# Fitting a nanobody to a DinB family protein

The target is a DinB family protein from Pseudomonadota: MISPEYAQLLARYNRWMNDKMYAASEQLSDAERKADRGAFFKSIHSTLNHLVWGDAMWLARFTKGTALERSMPTTPGNVDVHAEWDALKAARIKLDDELMIWAGSLDAVWLASDFSWYSGLTKSTRNGPAWQSVTHMFNHQTHHRGQVTTLLVQQKIDLGATDLIMLPQQSDISAA

The starting binder is a 112-residue nanobody: EVQLVESGGGLVQAGGSLRLSCVASGITLSNRVMAWYRQPPGNERDWVATIYKDLTLYADSVKGRFTVSRDNAKNTLYLQMNSLEPEDTATYYCWDFQGKIWGQGTLVTVSS

Predicted complex (target, then binder):
């Protein structure tokens, strides 16, 4: 079981890390980002595309039928939806804003509730507590971000601290 | 008990502007996911805008014309509506995502 606050923390961590990874990746040329480096998704560009795809897919599942609903991706997870770097950057920024808002809307009742979603991989409806699927999405983010970090370091680019505990603190704005 | 009270609606000519207010009591807006919805005459409620802290989302039909904001000291949510069109005619509601609470609405009529 996870709390809404836990999900909010991981959404903040995701945005913080993505800001750093995209800034670091921007130091490379387009050809360098797209070069096959032997990673599971070959290149930095394709791994970043997969991350956008995975987050969009899960967010679409979580928001179906709500005011926050977004479209389900129509492409396979191993296809670069965003061939152009600027489009990929814009998509990541928009998605991170959506993830932050979505995480802020969570409540403990929904997280504990039964959640059903269709898996294209197994061609069946899957079912389980919503908090487990939310945990998977954040775990998937960290998994593939680790791949990108390795590729960046191999290109002699250091993105700095990656430890969640180093996330800058955030406080509410008060008009006191 | 949570209450949301909308105000600021009225009759306005096409191209004009209005600012709607939603005053909250029983909750502190600063940490809430809040939204504006609208219900055109004879239609379902449509999402307009969402705000969470400094983050905002807008329906495509209002992007660039409407701005959602909040004043934490007044515990008030705002919707600034510019370049209004007759299609913006609706009763406007604020919504608390966590509390699942609607306000009573404020009517906006945009004349041609």
């Amino acid at each position: 079981m996870i709390s809404p606050e836990y999900a909010q923390l991981l959404a903040r961590y995701n945005r913080w890390m993505n800001d750093k990874m995209y800034a670091a990746s921007e130091q490379l040329s387009d050809a360098e980002r797209k070069a096959d480096r032997g990673a599971f998704f070959k290149s930095i560009h394709s791994t970043l595309n997969h991350l956008v795809w995975g987050d969009a897919m899960w967010l679409a599942r979580f928001t179906k039928g709500t005011a926050l609903e977004r479209s389900m991706p129509t492409t396979p997870g191993n296809v670069d939806v965003h061939a152009e770097w600027d489009a990929l950057k814009a998509a990541r920024i928009k998605l991170d804003d959506e993830l932050m808002i979505w995480a802020g809307s969570l409540d403990a009742v929904w997280l504990a509730s039964d959640f059903s979603w269709y898996s294209g991989l197994t061609k069946s409806t899957r079912n389980g507590p919503a908090w487990q699927s939310v945990t998977h999405m954040f775990n998937h983010q960290t998994h593939h971000r680790g791949q990108v970090t390795t590729l960046l370091v191999q290109q002699k680019i250091d993105l700095g601290a990656t430890d969640l505990i180093m996330l800058p603190q955030q406080s509410d704005i008060s008009a006191a | 008990e949570v209450q949301l009270v909308e105000s600021g609606g009225g009759l306005v000519q096409a191209g004009g502007s209005l600012r709607l207010s939603c005053v909250a009591s029983g909750i502190t807006l600063s940490n809430r996911v809040m939204a504006w919805y609208r219900q055109p005459p004879g239609n379902e409620r449509d999402w307009v805008a969402t705000i969470y802290k400094d983050l905002t989302l807008y329906a495509d039909s209002v992007k660039g014309r409407f701005t959602v904001s909040r004043d934490n000291a007044k515990n008030t949510l705002y919707l600034q509506m510019n370049s209004l069109e007759p299609e913006d005619t609706a009763t406007y509601y604020c919504w608390d995502f966590q509390g699942k609470i609607w306000g009573q609405g404020t009517l906006v009529t945009v004349s041609s």

Numbering is sequential along each chain, with no antibody scheme applied. All structures are modelled, and every statement about binding is a prediction from a computed interface, not a measurement.

The site includes a helical stretch of the target, D97 to S105, and a loop bearing A67 and L68. The binder's V33 in CDR1 and Y52, L55 and L57 in CDR2 lie along the helix, while framework Y37 and CDR3's F97 meet the loop. Its Q98 hydrogen-bonds to the backbone of target G104, and its K100 forms a salt bridge with target D107.

Each mutant is built from the best design so far, the incumbent, and compared with it. Replacements always refer to the binder.

## The helix and the A67 loop

What happens when V33I in CDR1 is combined with Y52W in CDR2?

Result: A predicted loss. In the incumbent, V33 rests against target G104 and S105, and Y52 against M100, I101 and G104. Both replacements add bulk, which may crowd the helix, but the mutant cannot be placed reliably enough to tell.

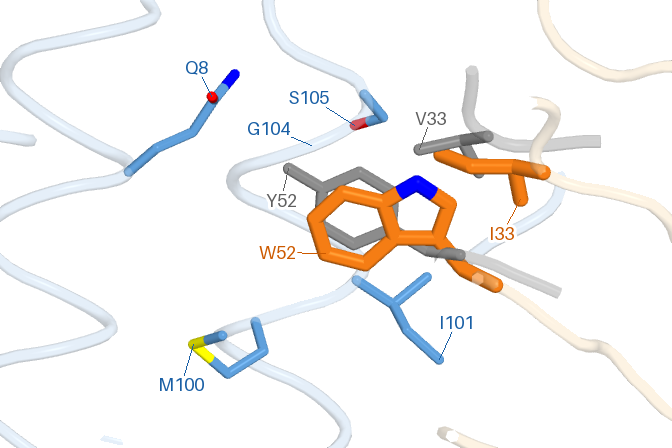
Y52W and V33I near target M100, I101, G104 and S105, with old side chains gray, new ones orange and target residues blue. Here and below, any dashes link polar atoms that lie close in one sampled model; the description keeps to bonds found in a majority of the models.

How does N31D in CDR1 fare together with F97V in CDR3?

Result: The score is about unchanged, so the incumbent stays. Neither residue at 31 holds a lasting contact. Binder F97 covers target A67, L68 and S105, whereas the shorter valine only grazes S105, and the K100 salt bridge to target D107 disappears. The contacts do not explain why this costs so little.

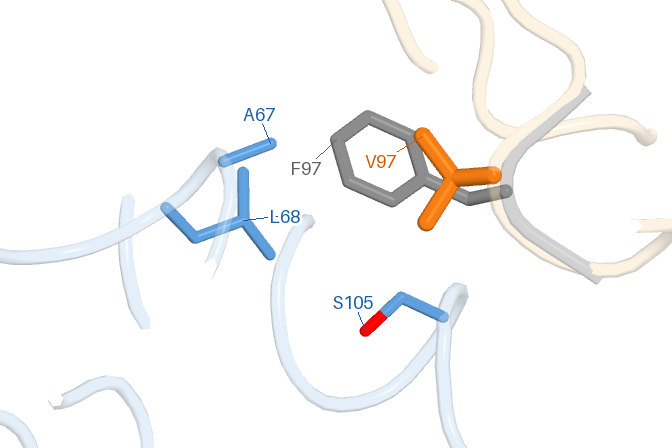
F97V beside target A67, L68 and S105.

What about N31R in CDR1, with F97I and Q98N in CDR3?

Result: This mutant is superior by the score, and all three replacements carry forward. Position 31 still has no regular partner. Binder I97 gives up target S105 but keeps A67 and L68, a nonpolar patch suited to an aliphatic side chain. N98, one carbon shorter than glutamine, preserves the hydrogen bond to the target's G104 backbone. No single replacement can take the credit.

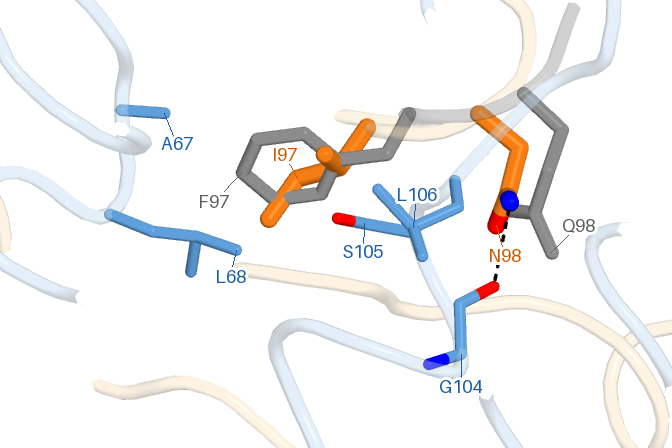
F97I and Q98N with target A67, L68, G104 and S105.

## CDR2 and the loops beside it

What follows from Y52F and L55M, both in CDR2?

Result: Computed binding goes down. Binder F52 lacks the tyrosine hydroxyl but still meets target M100, I101 and G104. M55, like leucine, lies against D97, M100 and I101. With the same partners before and after, the contacts leave the loss unexplained.

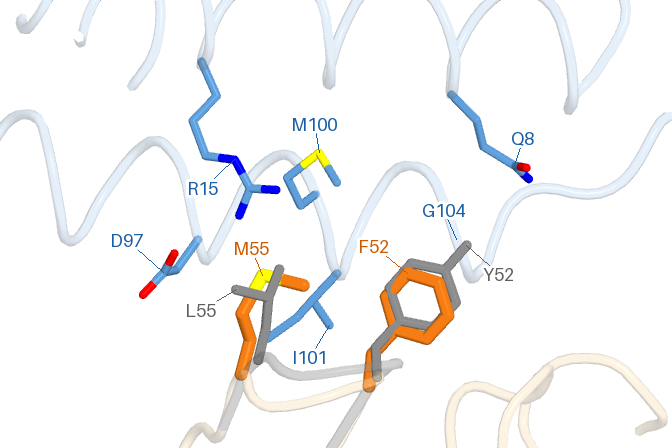
L55M and Y52F against target D97, M100, I101 and G104.

Suppose the same positions receive Y52H and L55Y instead?

Result: A large predicted loss. Histidine offers the target's nonpolar M100 and I101 a smaller, more polar ring, while tyrosine needs more room than leucine beside D97. Either could upset the fit, though the model finds no dependable arrangement to inspect.

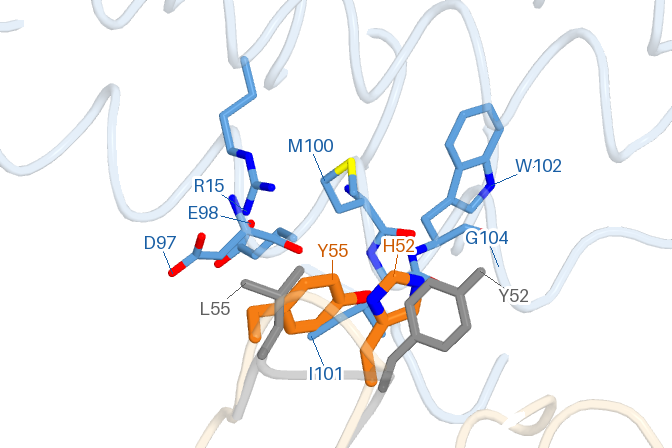
L55Y and Y52H laid onto the earlier design's pose, near target D97, M100, I101 and G104.

How does the interface respond to K53H in CDR2 and I97R in CDR3?

Result: The pair is predicted to weaken binding sharply. Binder K53 has no consistent contact to lose, but I97 sits on target A67 and L68, which offer arginine no countercharge. That mismatch is a plausible cause, although the mutant's placement is uncertain.

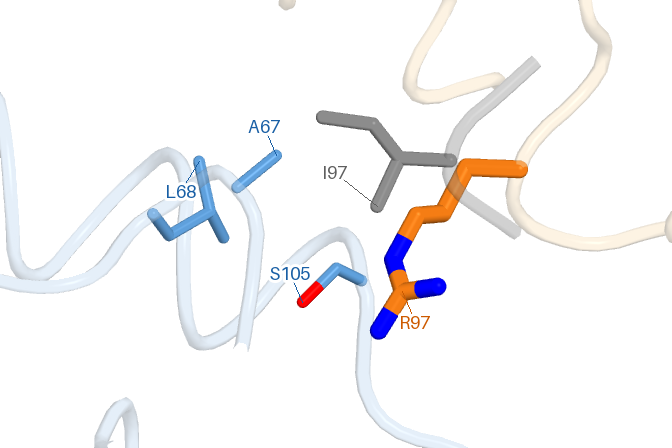
I97R next to target A67, L68 and S105.

What do V33L in CDR1 and Y52I in CDR2 do together?

Result: The mutant is far inferior by the score, and its binding geometry is unresolved. Leucine lengthens the side chain facing target G104 and S105, and isoleucine removes the ring over M100, I101 and G104. Both are hydrophobic, so shape probably matters here as well as greasiness.

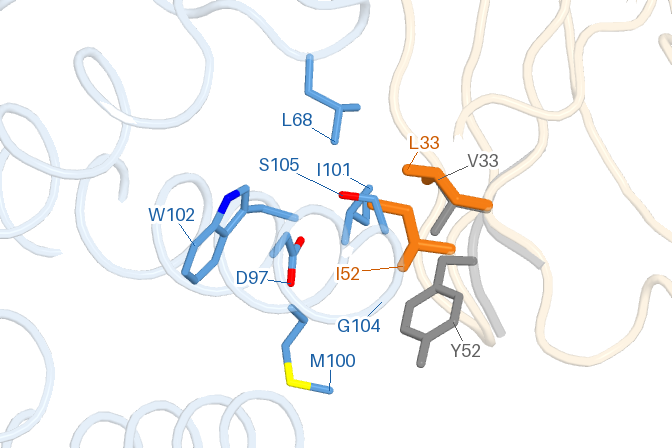
Y52I and V33L laid onto the earlier design's pose, by target M100, I101, G104 and S105.

What comes of R32H in CDR1 with W95F in CDR3?

Result: A predicted gain, and this mutant becomes the incumbent. Position 32 has no stable target contact either way. Binder W95 only brushes target A67, while F95 settles against it, and binder V33 now reaches target I101. The smaller ring may allow closer seating, but H32 could also contribute indirectly.

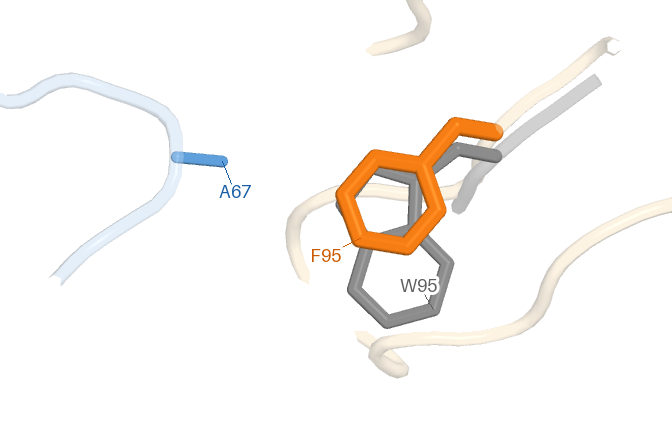
W95F alongside target A67.

## The D97–I101 face and its surroundings

Where do Y52F and L55A in CDR2 lead?

Result: Computed binding goes up greatly, and both replacements are kept. The nanobody shifts on the target. F52 trades target M100 for Q8 while holding I101 and G104, and little A55 still touches D97, M100 and I101. Binder D54 gains a salt bridge with target R15. Meanwhile target A67 loses its packing with binder F95 and I97, and its backbone hydrogen bond from Y37.

Since Y52F also appears in the losing mutant with L55M, a reasonable inference is that a small residue at 55 permits the new seating. The two mutants also differ at 32 and 95, however.

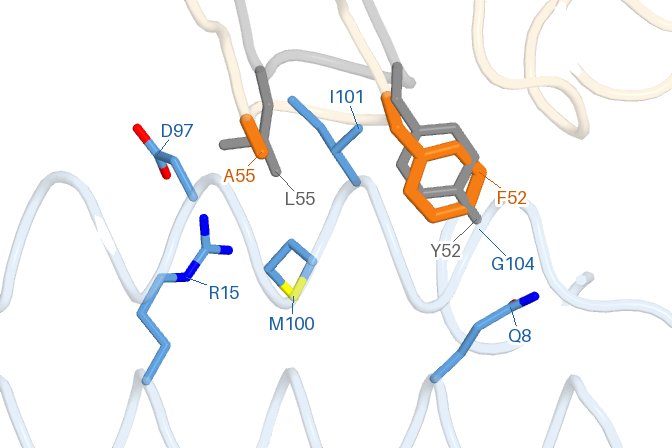
Y52F and L55A among target Q8, R15, D97, M100, I101 and G104.

What is the effect of R31L in CDR1 plus D54Y in CDR2?

Result: The predicted loss is large, and no trustworthy pose emerges. Binder R31 has no fixed partner, whereas D54 pairs with target R15. A neutral tyrosine cannot supply that opposite charge, making it the likelier culprit.

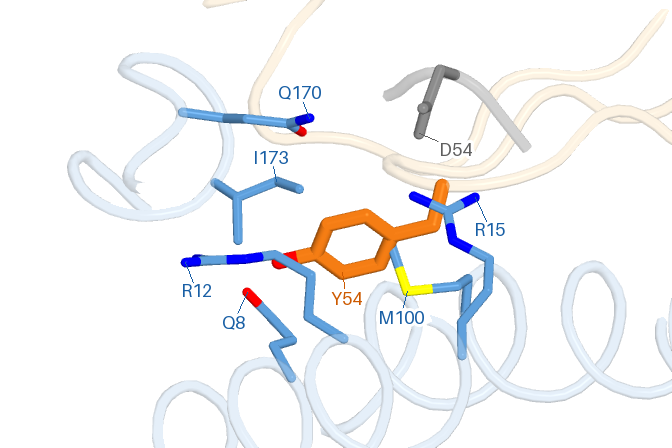
D54Y laid onto the earlier design's pose, near target Q8, R12, R15 and Q170.

And if D54Y is paired with its CDR2 neighbor T56H?

Result: This combination is inferior by the score. Binder Y54 leans on target Q170 in place of the salt bridge to R15. H56, like threonine, only skims target D97 and I101. Both mutants carrying D54Y lose, which suggests the charge pair is valuable, though neither tests it alone.

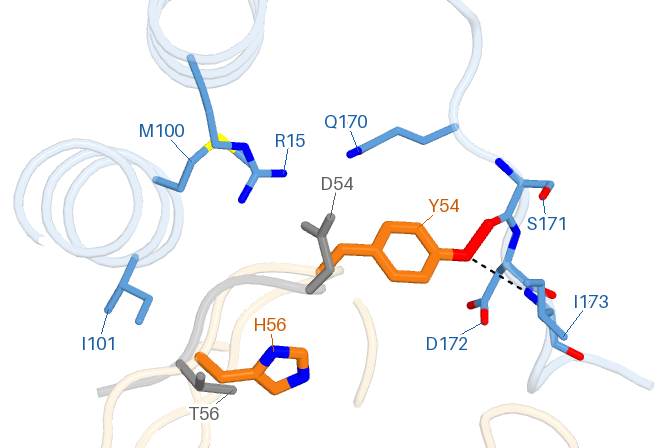
D54Y and T56H with target R15, I101 and Q170.

What happens with A55L in CDR2 and I97M in CDR3?

Result: Computed binding goes down steeply. Leucine touches the same target residues as alanine, D97, M100 and I101, but the nanobody moves. Binder M97 engages target A67 and L68, where I97 only grazes L68 and S105. At the same time, F52 leaves target Q8 and D54 loses R15. This fits the idea that bulk at 55 obstructs the favored seating, although M97 may also draw the binder toward the loop.

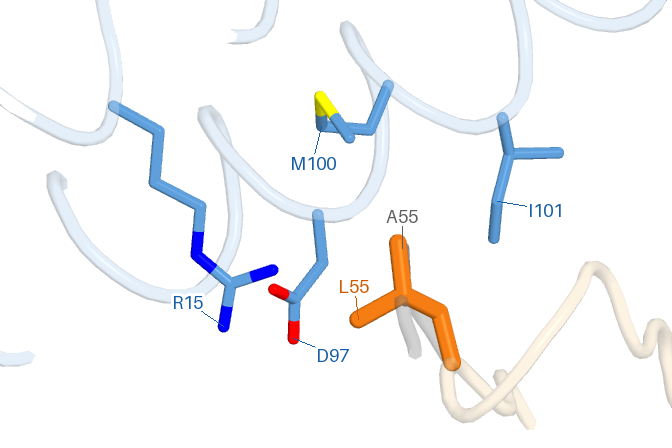
A55L facing target R15, D97, M100 and I101.

How do F52Y and A55S in CDR2 compare with the incumbent?

Result: The prediction is essentially a tie, and neither replacement is adopted. Binder Y52 exchanges target Q8 for M100, keeping I101 and G104. S55 loses M100 but stays against D97 and I101, and its hydroxyl hydrogen-bonds to R15 and D97. Position 55 apparently tolerates polarity when the side chain stays small.

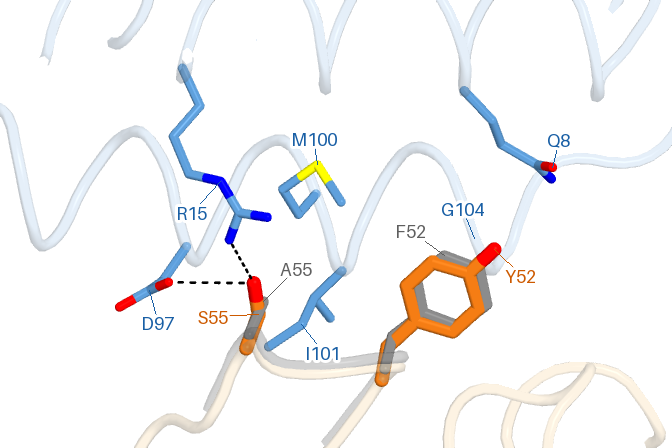
A55S and F52Y with target Q8, R15, D97, M100, I101 and G104.

## The edges of the site

What do L57R in CDR2 and N98H in CDR3 bring?

Result: They are predicted to weaken binding considerably. Binder R57 retains leucine's contacts with target K94, E98 and I101 and adds a salt bridge to E98, but it also puts a positive charge near K94. H98 hydrogen-bonds to the backbone of target S105 instead of G104, and rests against D107. Repulsion, the displaced hydrogen bond or both may outweigh the new charge pair.

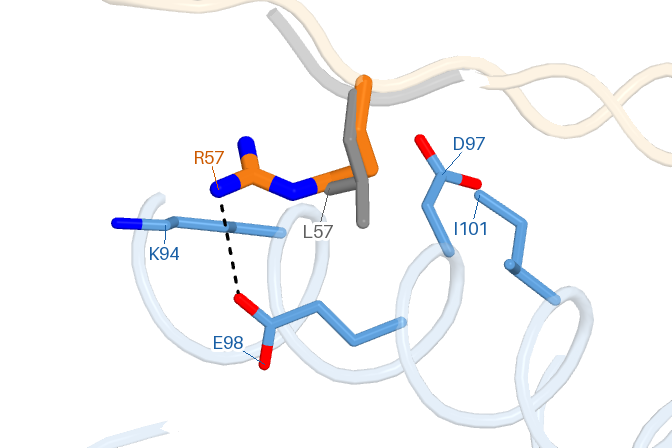
L57R beside target K94, E98 and I101.

What about R31N in CDR1 together with K53R in CDR2?

Result: Computed binding holds roughly level, and the incumbent remains. Binder N31 lightly touches target G104, where arginine has no steady partner. Position 53 keeps its positive charge and swaps a faint contact with target D172 for one with Q170. Such marginal contacts probably contribute little.

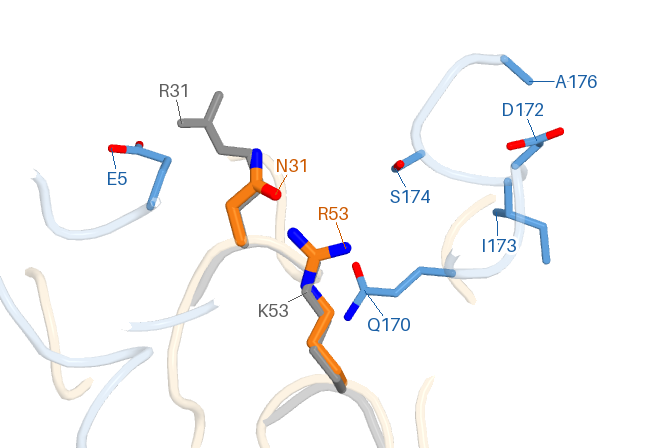
K53R and R31N, with target Q170, D172 and I173 drawn.

## What this target wants

The best design carries N31R, R32H, Y52F, L55A, W95F, F97I and Q98N. It is far superior to the start by the score, and its interface is modelled with confidence.

Its sequence is: EVQLVESGGGLVQAGGSLRLSCVASGITLSRHVMAWYRQPPGNERDWVATIFKDATLYADSVKGRFTVSRDNAKNTLYLQMNSLEPEDTATYYCFDINGKIWGQGTLVTVSS

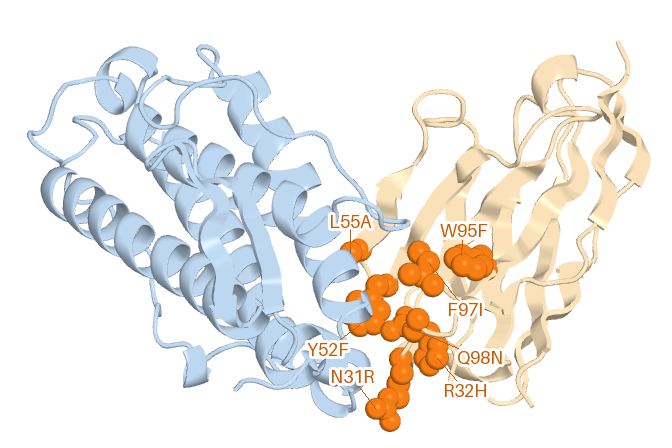
The whole final complex, with the target pale blue, the binder pale orange and side chains that differ from the start as orange spheres.

The predictions favor a close fit around target I101, which binder V33, T50, F52, A55 and L57 surround. They favor compact valine at 33, phenylalanine or tyrosine at 52, and a small residue, alanine or serine, at 55. At the margins, they favor aspartate at 54 opposite target R15, uncharged leucine at 57 beside target K94 and E98, and a side-chain amide at 98 that reaches the target's G104 backbone.

Close contact with the A67 loop appears dispensable once CDR2 is well seated. The modelled losses argue against added bulk at 33 or 55, tryptophan, histidine or isoleucine at 52, giving up the charge at 54, and arginine at 57 or 97. Because every mutant combines replacements, each of these preferences remains an inference.